A minibinder for an acyltransferase from Rubrivivax gelatinosus

The starting design was an 86-residue minibinder with two helices and an acidic tail. Both helices lay against a largely nonpolar face of the target, a Rubrivivax gelatinosus acyltransferase, while the tail ran past several of its arginines. All structures and binding outcomes described here were computed, not measured.

Target sequence: MPAASRPLSRRLVRALQARGLARPGRPFGWFTDALGAGSFRGFWQHWNPLYGAVLQTLVYQPLRPRVGRAAAGLLTFAVSGWLLHDLPVNLIVHGAAPSRWWPPIVTVSFVLCALLAQAGDRAGLRYAAWPAPARVLANLAQVAACGAAGSAICRLF

Starting design: SKYSLSTLEKMLWKDLYLYIVKSEITVKLIFYRAATGGKDEAVNAAIEQLLAELQELWDEIYDIVKQIKKILGIGDDDPDDDEPPM

Predicted structure:
């Protein structure tokens, strides 16, 4: 444990630094920076950077050499949706009774977000040149579409 | 520095946990305020209090990271490592 914590702490600090903790800043400025991003990948790169750094260090980095960049990204979003959203909510509402749990809507929606962001990157979809309101609307529309699709998928369960 | 590396690491994880939880609550309240027209003064006050707490947490996390970087010899100008995850 102690020896493993030193390499982990170095990786965590580097991830935090890369996501904007290298200097004093506005602690919630990432909210507007994410909404105004010029791509859906860019939206998620800015969204809640300290949370992103933890996920990068604990989930993405161990997975990437084993399953590749694209799969590690999808799994990181799945882990975030399950462990930090759907599982805690079900435990709070229904207790440790998995037969009573609601479908994993956040998990599915986050996986769809990762897929859409990856697809947008491959297609070269960039809207950095759009006016700020249009960029915000594009990013919000993509989140909403993924949430709606995730909800629809979960109704099939 | 006043603190050992091990102590700074524990402080960092505590503050990261608090920041993550409070920032998630703040985002939900901001969307709730937008959806309800901003007329609930208790929600408005909660958002302002949380933003102040997030500012304090960010500043503390920044200072802890600065101390850890000094101990570990990590430079401010380190290049981007691999690709960001998402």
């Amino acid at each position: 444990m102690p020896a493993a914590s030193r390499p982990l702490s170095r990786r965590l600090v580097r991830a935090l630094q890369a996501r904007g903790l290298a200097r004093p800043g506005r602690p919630f400025g990432w909210f507007t920076d994410a909404l105004g991003a010029g791509s859906f990948r860019g939206f998620w790169q800015h969204w809640n950077p300290l949370y992103g750094a933890v996920l990068q260090t604990l989930v993405y980095q161990p997975l990437r050499p084993r399953v590749g960049r694209a799969a590690a990204g999808l799994l990181t979003f799945a882990v975030s949706g399950w462990l930090l959203h759907d599982l805690p909510v079900n435990l709070i509402v229904h207790g440790a009774a998995p037969s009573r749990w609601w479908p994993p809507i956040v998990t599915v929606s986050f996986v769809l977000c990762a897929l859409l962001a990856q697809a947008g990157d491959r297609a070269g979809l960039r809207y950095a040149a759009w006016p700020a309101p249009a960029r915000v609307l594009a990013n919000l529309a993509q989140v909403a579409a993924c949430g709606a699709a995730g909800s629809a998928i979960c109704r099939l369960f | 520095s006043k603190y050992s590396l091990s102590t700074l690491e524990k402080m960092l994880w505590k503050d990261l946990y608090l920041y993550i939880v409070k920032s998630e609550i703040t985002v939900k309240l901001i969307f709730y305020r937008a959806a309800t027209g901003g007329k609930d003064e208790a929600v408005n006050a909660a958002i302002e209090q949380l933003l102040a707490e997030l500012q304090e947490l960010w500043d503390e996390i920044y200072d802890i990271v600065k101390q850890i970087k000094k101990i570990l010899g990590i430079g401010d100008d380190d290049p981007d490592d691999d690709e960001p995850p998402m």

Each trial mutated the working design, meaning the best one so far, and was compared with it.

Trial 1 changed Y to W at position 19 and F to L at position 31, in the first helix. Y19 had hydrogen bonded to the target's W30 and P27 backbone, and the binder's F31 had rested on the target's F31. The variant was expected to be a weaker binder. W19 bonded to the target's N48 instead, and L31 made no lasting contact. Losing either the hydroxyl or the ring contact could have been responsible.

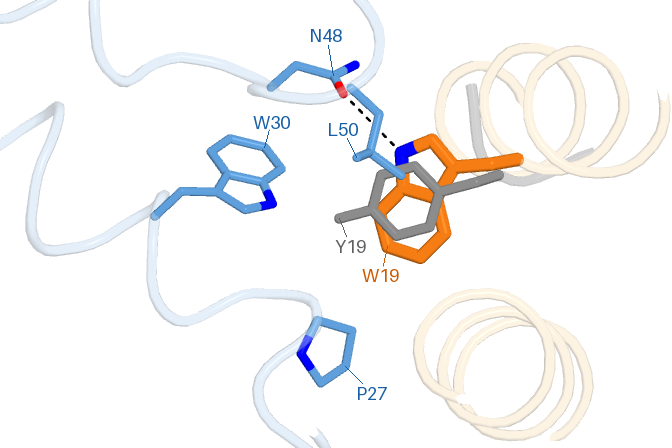
Y to W at position 19 near the target's P27, W30, N48 and L50, with the old side chain gray, the new one orange and target residues blue. Dashes in these pictures mark polar contacts in a single prediction; some don't hold up in repeat predictions, and the text doesn't count them.

Trial 2 changed L to N at position 16 and Y to E at position 19. Both old residues had touched the target's L50, and the leucine also its L12. A much weaker binder was expected, and no reliable placement on the target emerged. Polar groups probably suited this greasy patch poorly, since burying them strips away their water.

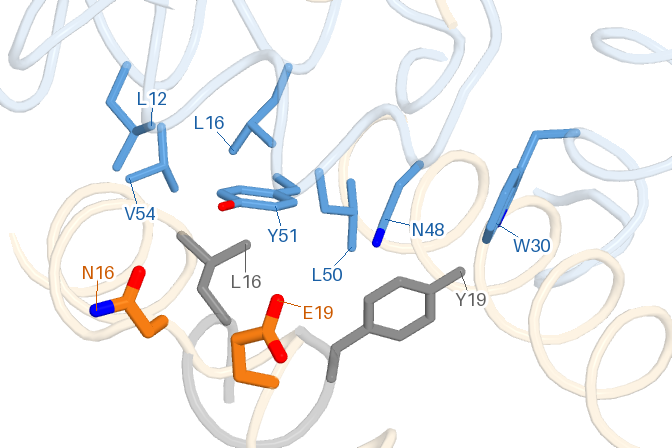
L to N at position 16 and Y to E at position 19, laid onto the earlier pose near the target's L12, W30 and L50.

Trial 3 paired L to A at position 5, which had grazed the target's R6, with Y to F at position 19, beside the target's P27 and W30. This design was expected to be a much weaker binder. A5 had no stable partner, while F19 lay against the target's P27 and L50 without hydrogen bonding. The missing hydroxyl was the likelier cause, though it was not tested alone.

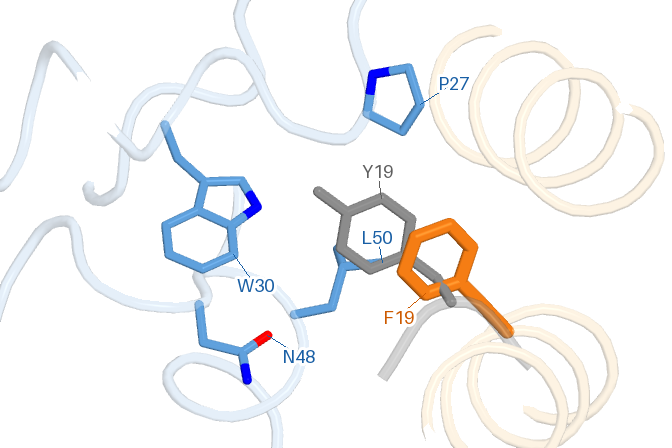
Y to F at position 19, with the target's P27, W30, N48 and L50.

Trial 4 made L to K at position 16, against the target's L12 and L50, and K to E at position 69, where the second helix met the target's V13 and Q17. Again the expectation was a much weaker binder, with no dependable pose. Like asparagine, lysine probably fitted badly among leucines, although the charge reversal may have contributed.

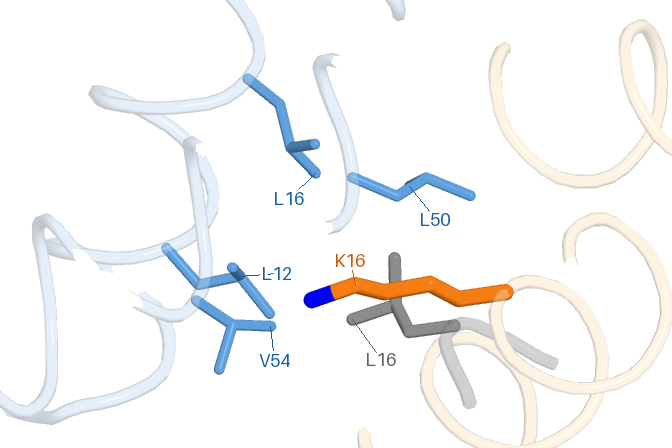
L to K at position 16, with the target's L12, L16, L50 and V54.

Trial 5 changed I to M at position 20, which had touched the target's Y51, and P to T at position 84, a tail residue whose backbone bonded to the target's R41. The result was expected to be a weaker binder. M20 added the target's V54, and T84 moved to its Q56 and Y60. However, the binder's Y19, S23 and E24 lost hydrogen bonds to the target's W30 and N48, perhaps outweighing those gains.

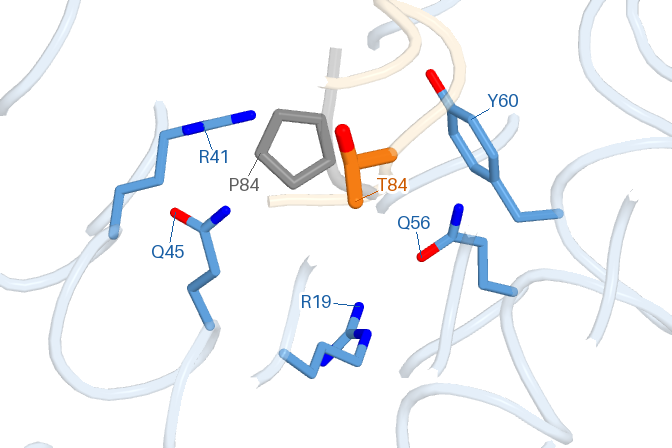
P to T at position 84, with the target's R41, Q56 and Y60.

Trial 6 changed L to M at position 5, barely touching the target's R6, and E to D at position 83, which had leaned on the target's R69. This variant was expected to be a stronger binder and became the working design. M5 only brushed the target's S9, but D83 formed a salt bridge with its R41 and a backbone hydrogen bond to its R69. The charge pairing may have helped, though neither mutation was isolated.

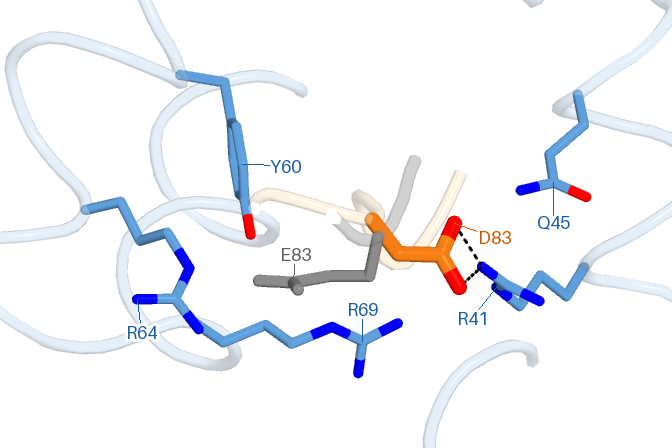
E to D at position 83, with the target's R41, Y60 and R69.

Trial 7 changed I to D at position 30, against the target's F28, and D to H at position 77, a tail residue with no regular partner. The pair was expected to give a much weaker binder. D30 lost contact, and H77 hardly reached the target's Q17. A carboxylate was probably a poor substitute for a nonpolar side chain beside an aromatic ring.

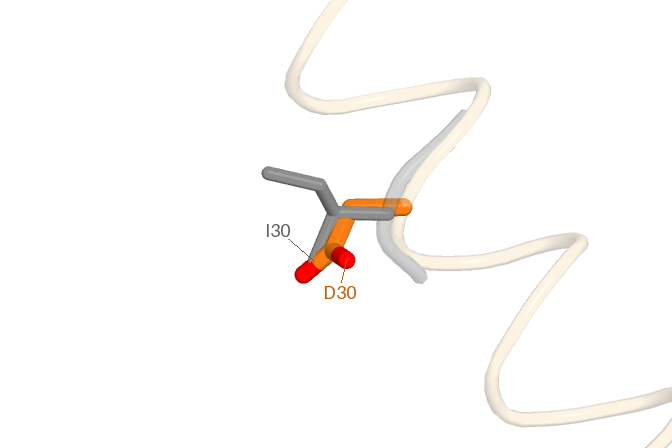
I to D at position 30, with the old binder laid onto the new pose and no target residue near enough to draw.

Trial 8 combined E to W at position 24 with W to A at position 58. E24 had hydrogen bonded to the target's N48, while W58, in the second helix, had covered its G20, L21, P49 and L50. A weaker binder was expected. W24 found the target's L84, P88 and I92, but A58 merely grazed its A22. The new contacts apparently could not replace the large ring.

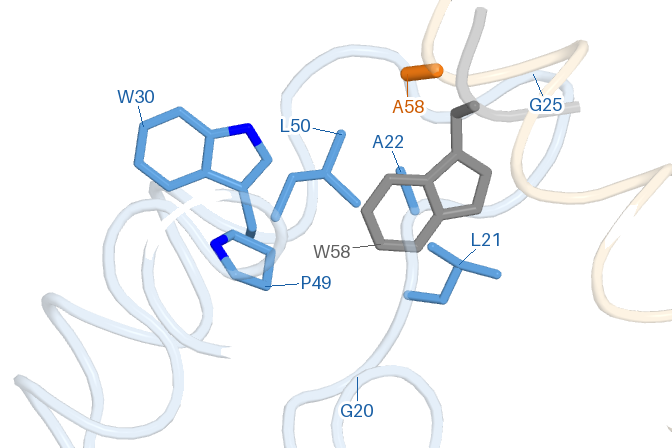
W to A at position 58, with the target's G20, L21, A22, P49 and L50.

Trial 9 changed D to E at position 83, reversing the earlier mutation, and P to F at position 85. D83 had engaged the target's R41 and R69, and P85 its Y60, R69, G73 and Q118. The variant was expected to be a stronger binder, so it became the working design, still carrying M5. E83 formed salt bridges with the target's R64 and R69 and hydrogen bonds to its Q56 and Y60. F85 settled among the target's G52, L55, Q56, Y60, T76 and F77. Together, the ring and neighboring acid plausibly anchored the tail.

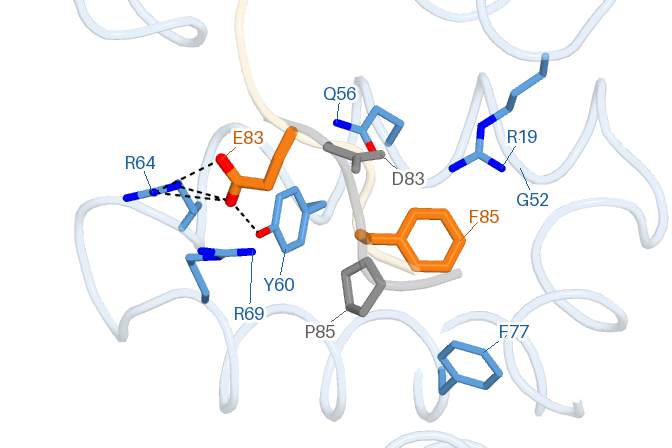
P to F at position 85 and D to E at position 83, with the old binder laid onto the new pose near the target's Q56, Y60, R64, R69 and F77.

Trial 10 made E to N at position 24, beside the target's N48 and L84, and V to P at position 65, against its V13 and L21. This was expected to be a much weaker binder. N24 bonded to the target's Y51 instead, and P65 kept only its V13. Proline lacks the amide hydrogen that helical bonding needs, so it may have distorted the second helix.

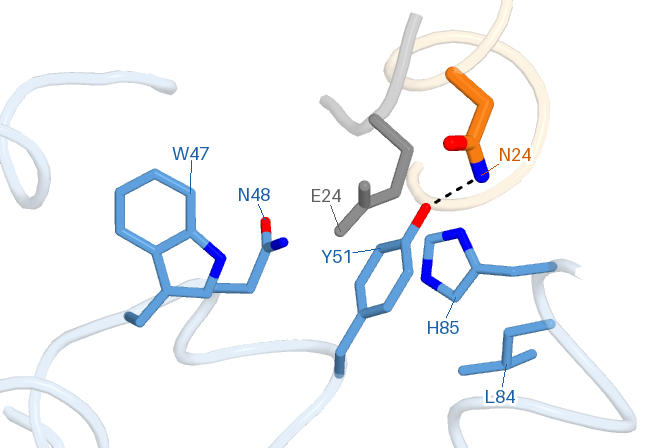
E to N at position 24, with the target's N48, Y51 and L84.

Trial 11 changed V to L at position 27, among the target's F28, F31 and W47, and D to E at position 82, beside its A3. The variant was expected to be a comparable binder and was not kept. E82 gained a salt bridge to the target's R64, while L27 and the binder's I30 lost the target's F28. The gains and losses may have cancelled.

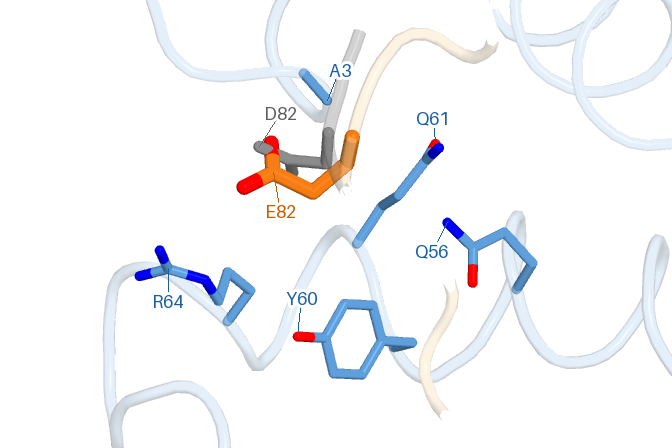
D to E at position 82, with the target's A3, Q56, Y60, Q61 and R64.

Trial 12 changed I to W at position 20 and I to T at position 30. I20 had touched the target's L50, Y51 and L84, and I30 its F28 and F31. The outcome was expected to be a weaker binder. W20 lost the target's L50, and T30 lost its F28. Isoleucine's compact, nonpolar shape seemed to suit these sites, though either mutation could have dominated.

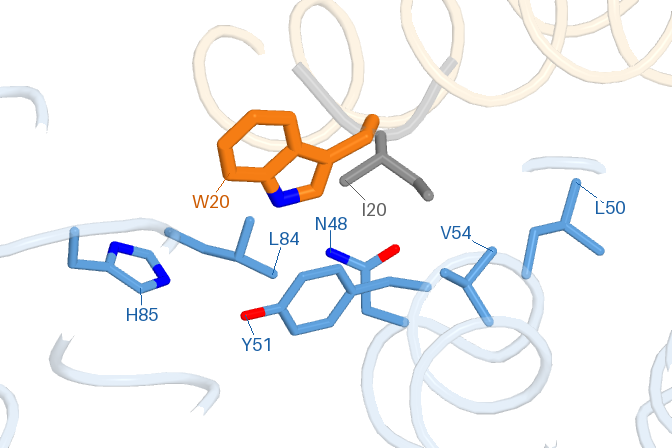
I to W at position 20, with the target's L50, Y51 and L84.

Trial 13 altered the tail with D to Q at position 82, next to the target's A3, and P to K at position 84, which had skimmed its R19, Q56 and Y60. An equally strong binder was expected, and the working design stood. Q82 and K84 bonded to the target's backbone at R11 and A18, respectively, suggesting that this stretch could exchange partners at little cost.

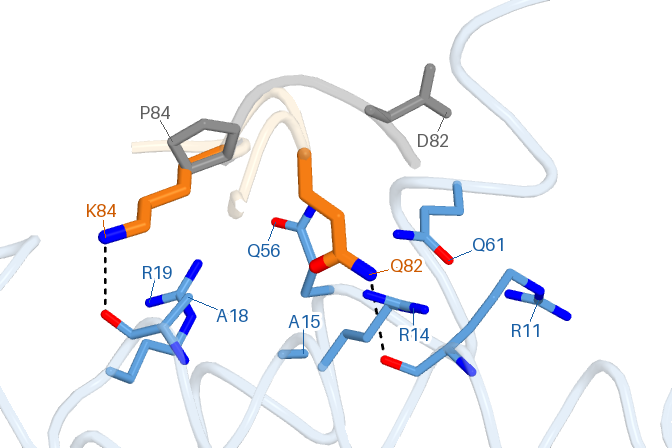
D to Q at position 82 and P to K at position 84, with the target's R11, R14, A15 and A18.

Trial 14 changed W to I at position 58, which had spanned the target's G20, L21, P24 and L50, and E to Y at position 83, partner of its R64 and R69. The design was expected to be a much weaker binder. I58 touched only the target's P27 and L50, while Y83 shifted to its A18 and Q45. Both the reduced coverage and the lost salt bridges were plausible causes.

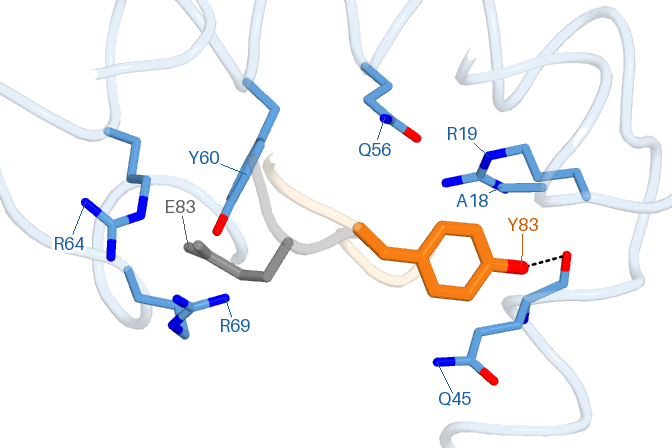
E to Y at position 83, with the target's A18, Q45, R64 and R69.

Trial 15 changed D to Y at position 78, loosely beside the target's R10 and R14, and E to D at position 83, paired with its R64 and R69. The variant was expected to be a similar binder and was set aside. Y78 lay on the target's Q17 and A22, and D83 retained the salt bridges. With F85 present, charge at position 83 seemed to matter more than length.

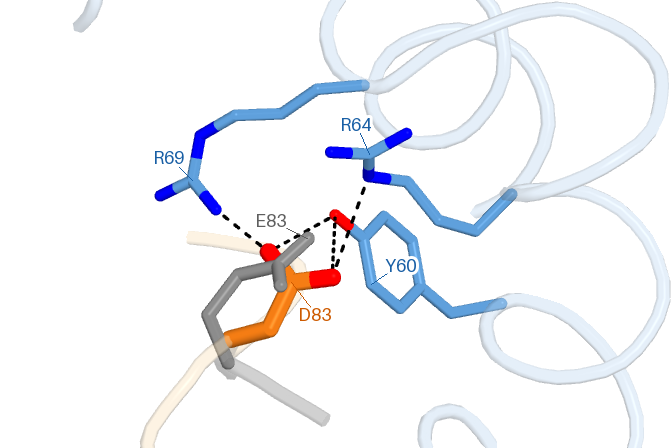
E to D at position 83, with the target's Y60, R64 and R69.

Trial 16 made F to D at position 31, against the target's F31 and L140, and L to H at position 51, against its F28. A weaker binder was expected. H51 still touched the target's F28, but D31 lost its partners. As with leucine in trial 1, this suggested that position 31 benefited from an aromatic ring.

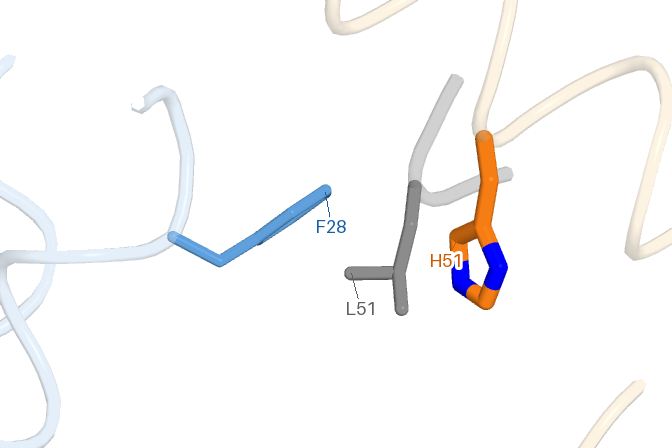
L to H at position 51, with the target's F28.

Trial 17 changed W to Y at position 13, which had touched the target's L12, V54 and L58, and L to I at position 51, on its F28. This variant was expected to be a weaker binder. I51 kept its contact, whereas Y13 touched only the target's L8 and L12. The smaller ring probably could not span the same nonpolar surface.

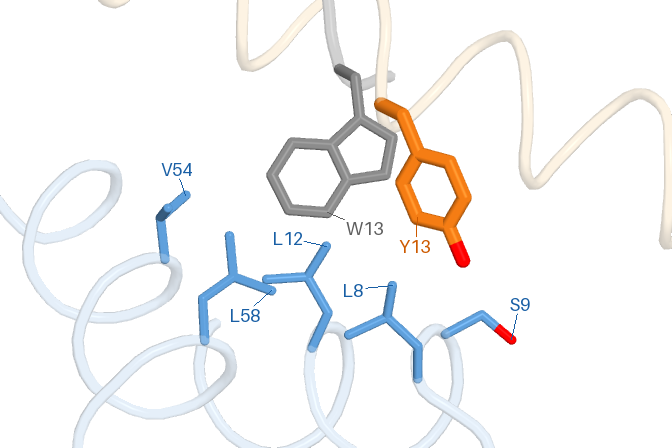
W to Y at position 13, with the target's L8, L12, V54 and L58.

The best design overall came from trial 9 and was expected to be a stronger binder than the start, with a confidently modelled interface. It differed only by L to M at position 5 and P to F at position 85.

Final design: SKYSMSTLEKMLWKDLYLYIVKSEITVKLIFYRAATGGKDEAVNAAIEQLLAELQELWDEIYDIVKQIKKILGIGDDDPDDDEPFM

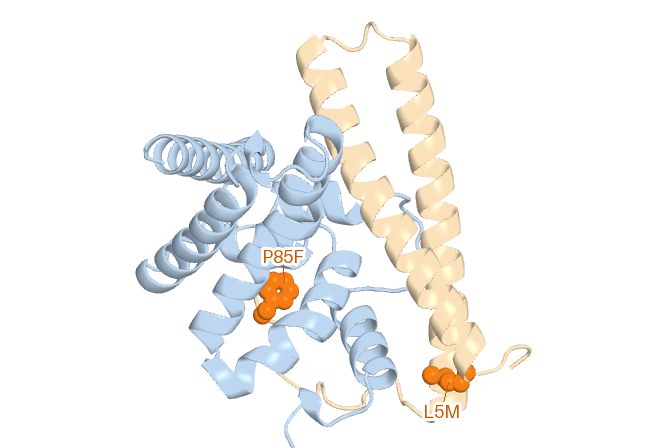
The final complex, with the target pale blue, the binder pale orange and side chains that differ from the start as orange spheres.

Because mutations came in pairs, the preferences at single positions remained inferences. The predictions favored nonpolar coverage from the binder's helices: W13, L16, I20 and W58 over the target's L12, L21, L50 and V54, and I30 and F31 over the target's F28 and F31. They also favored tyrosine at binder position 19, hydrogen bonded to the target's W30, and E24, bonded to its N48. In the tail, they favored an acid at position 83 facing the target's R64 and R69, and phenylalanine at position 85 near its Y60 and F77, while positions 78 and 82 appeared tolerant. They disfavored polar or charged residues at binder positions 16, 30 and 31, smaller replacements for the tryptophans at 13 and 58, and proline within the second helix.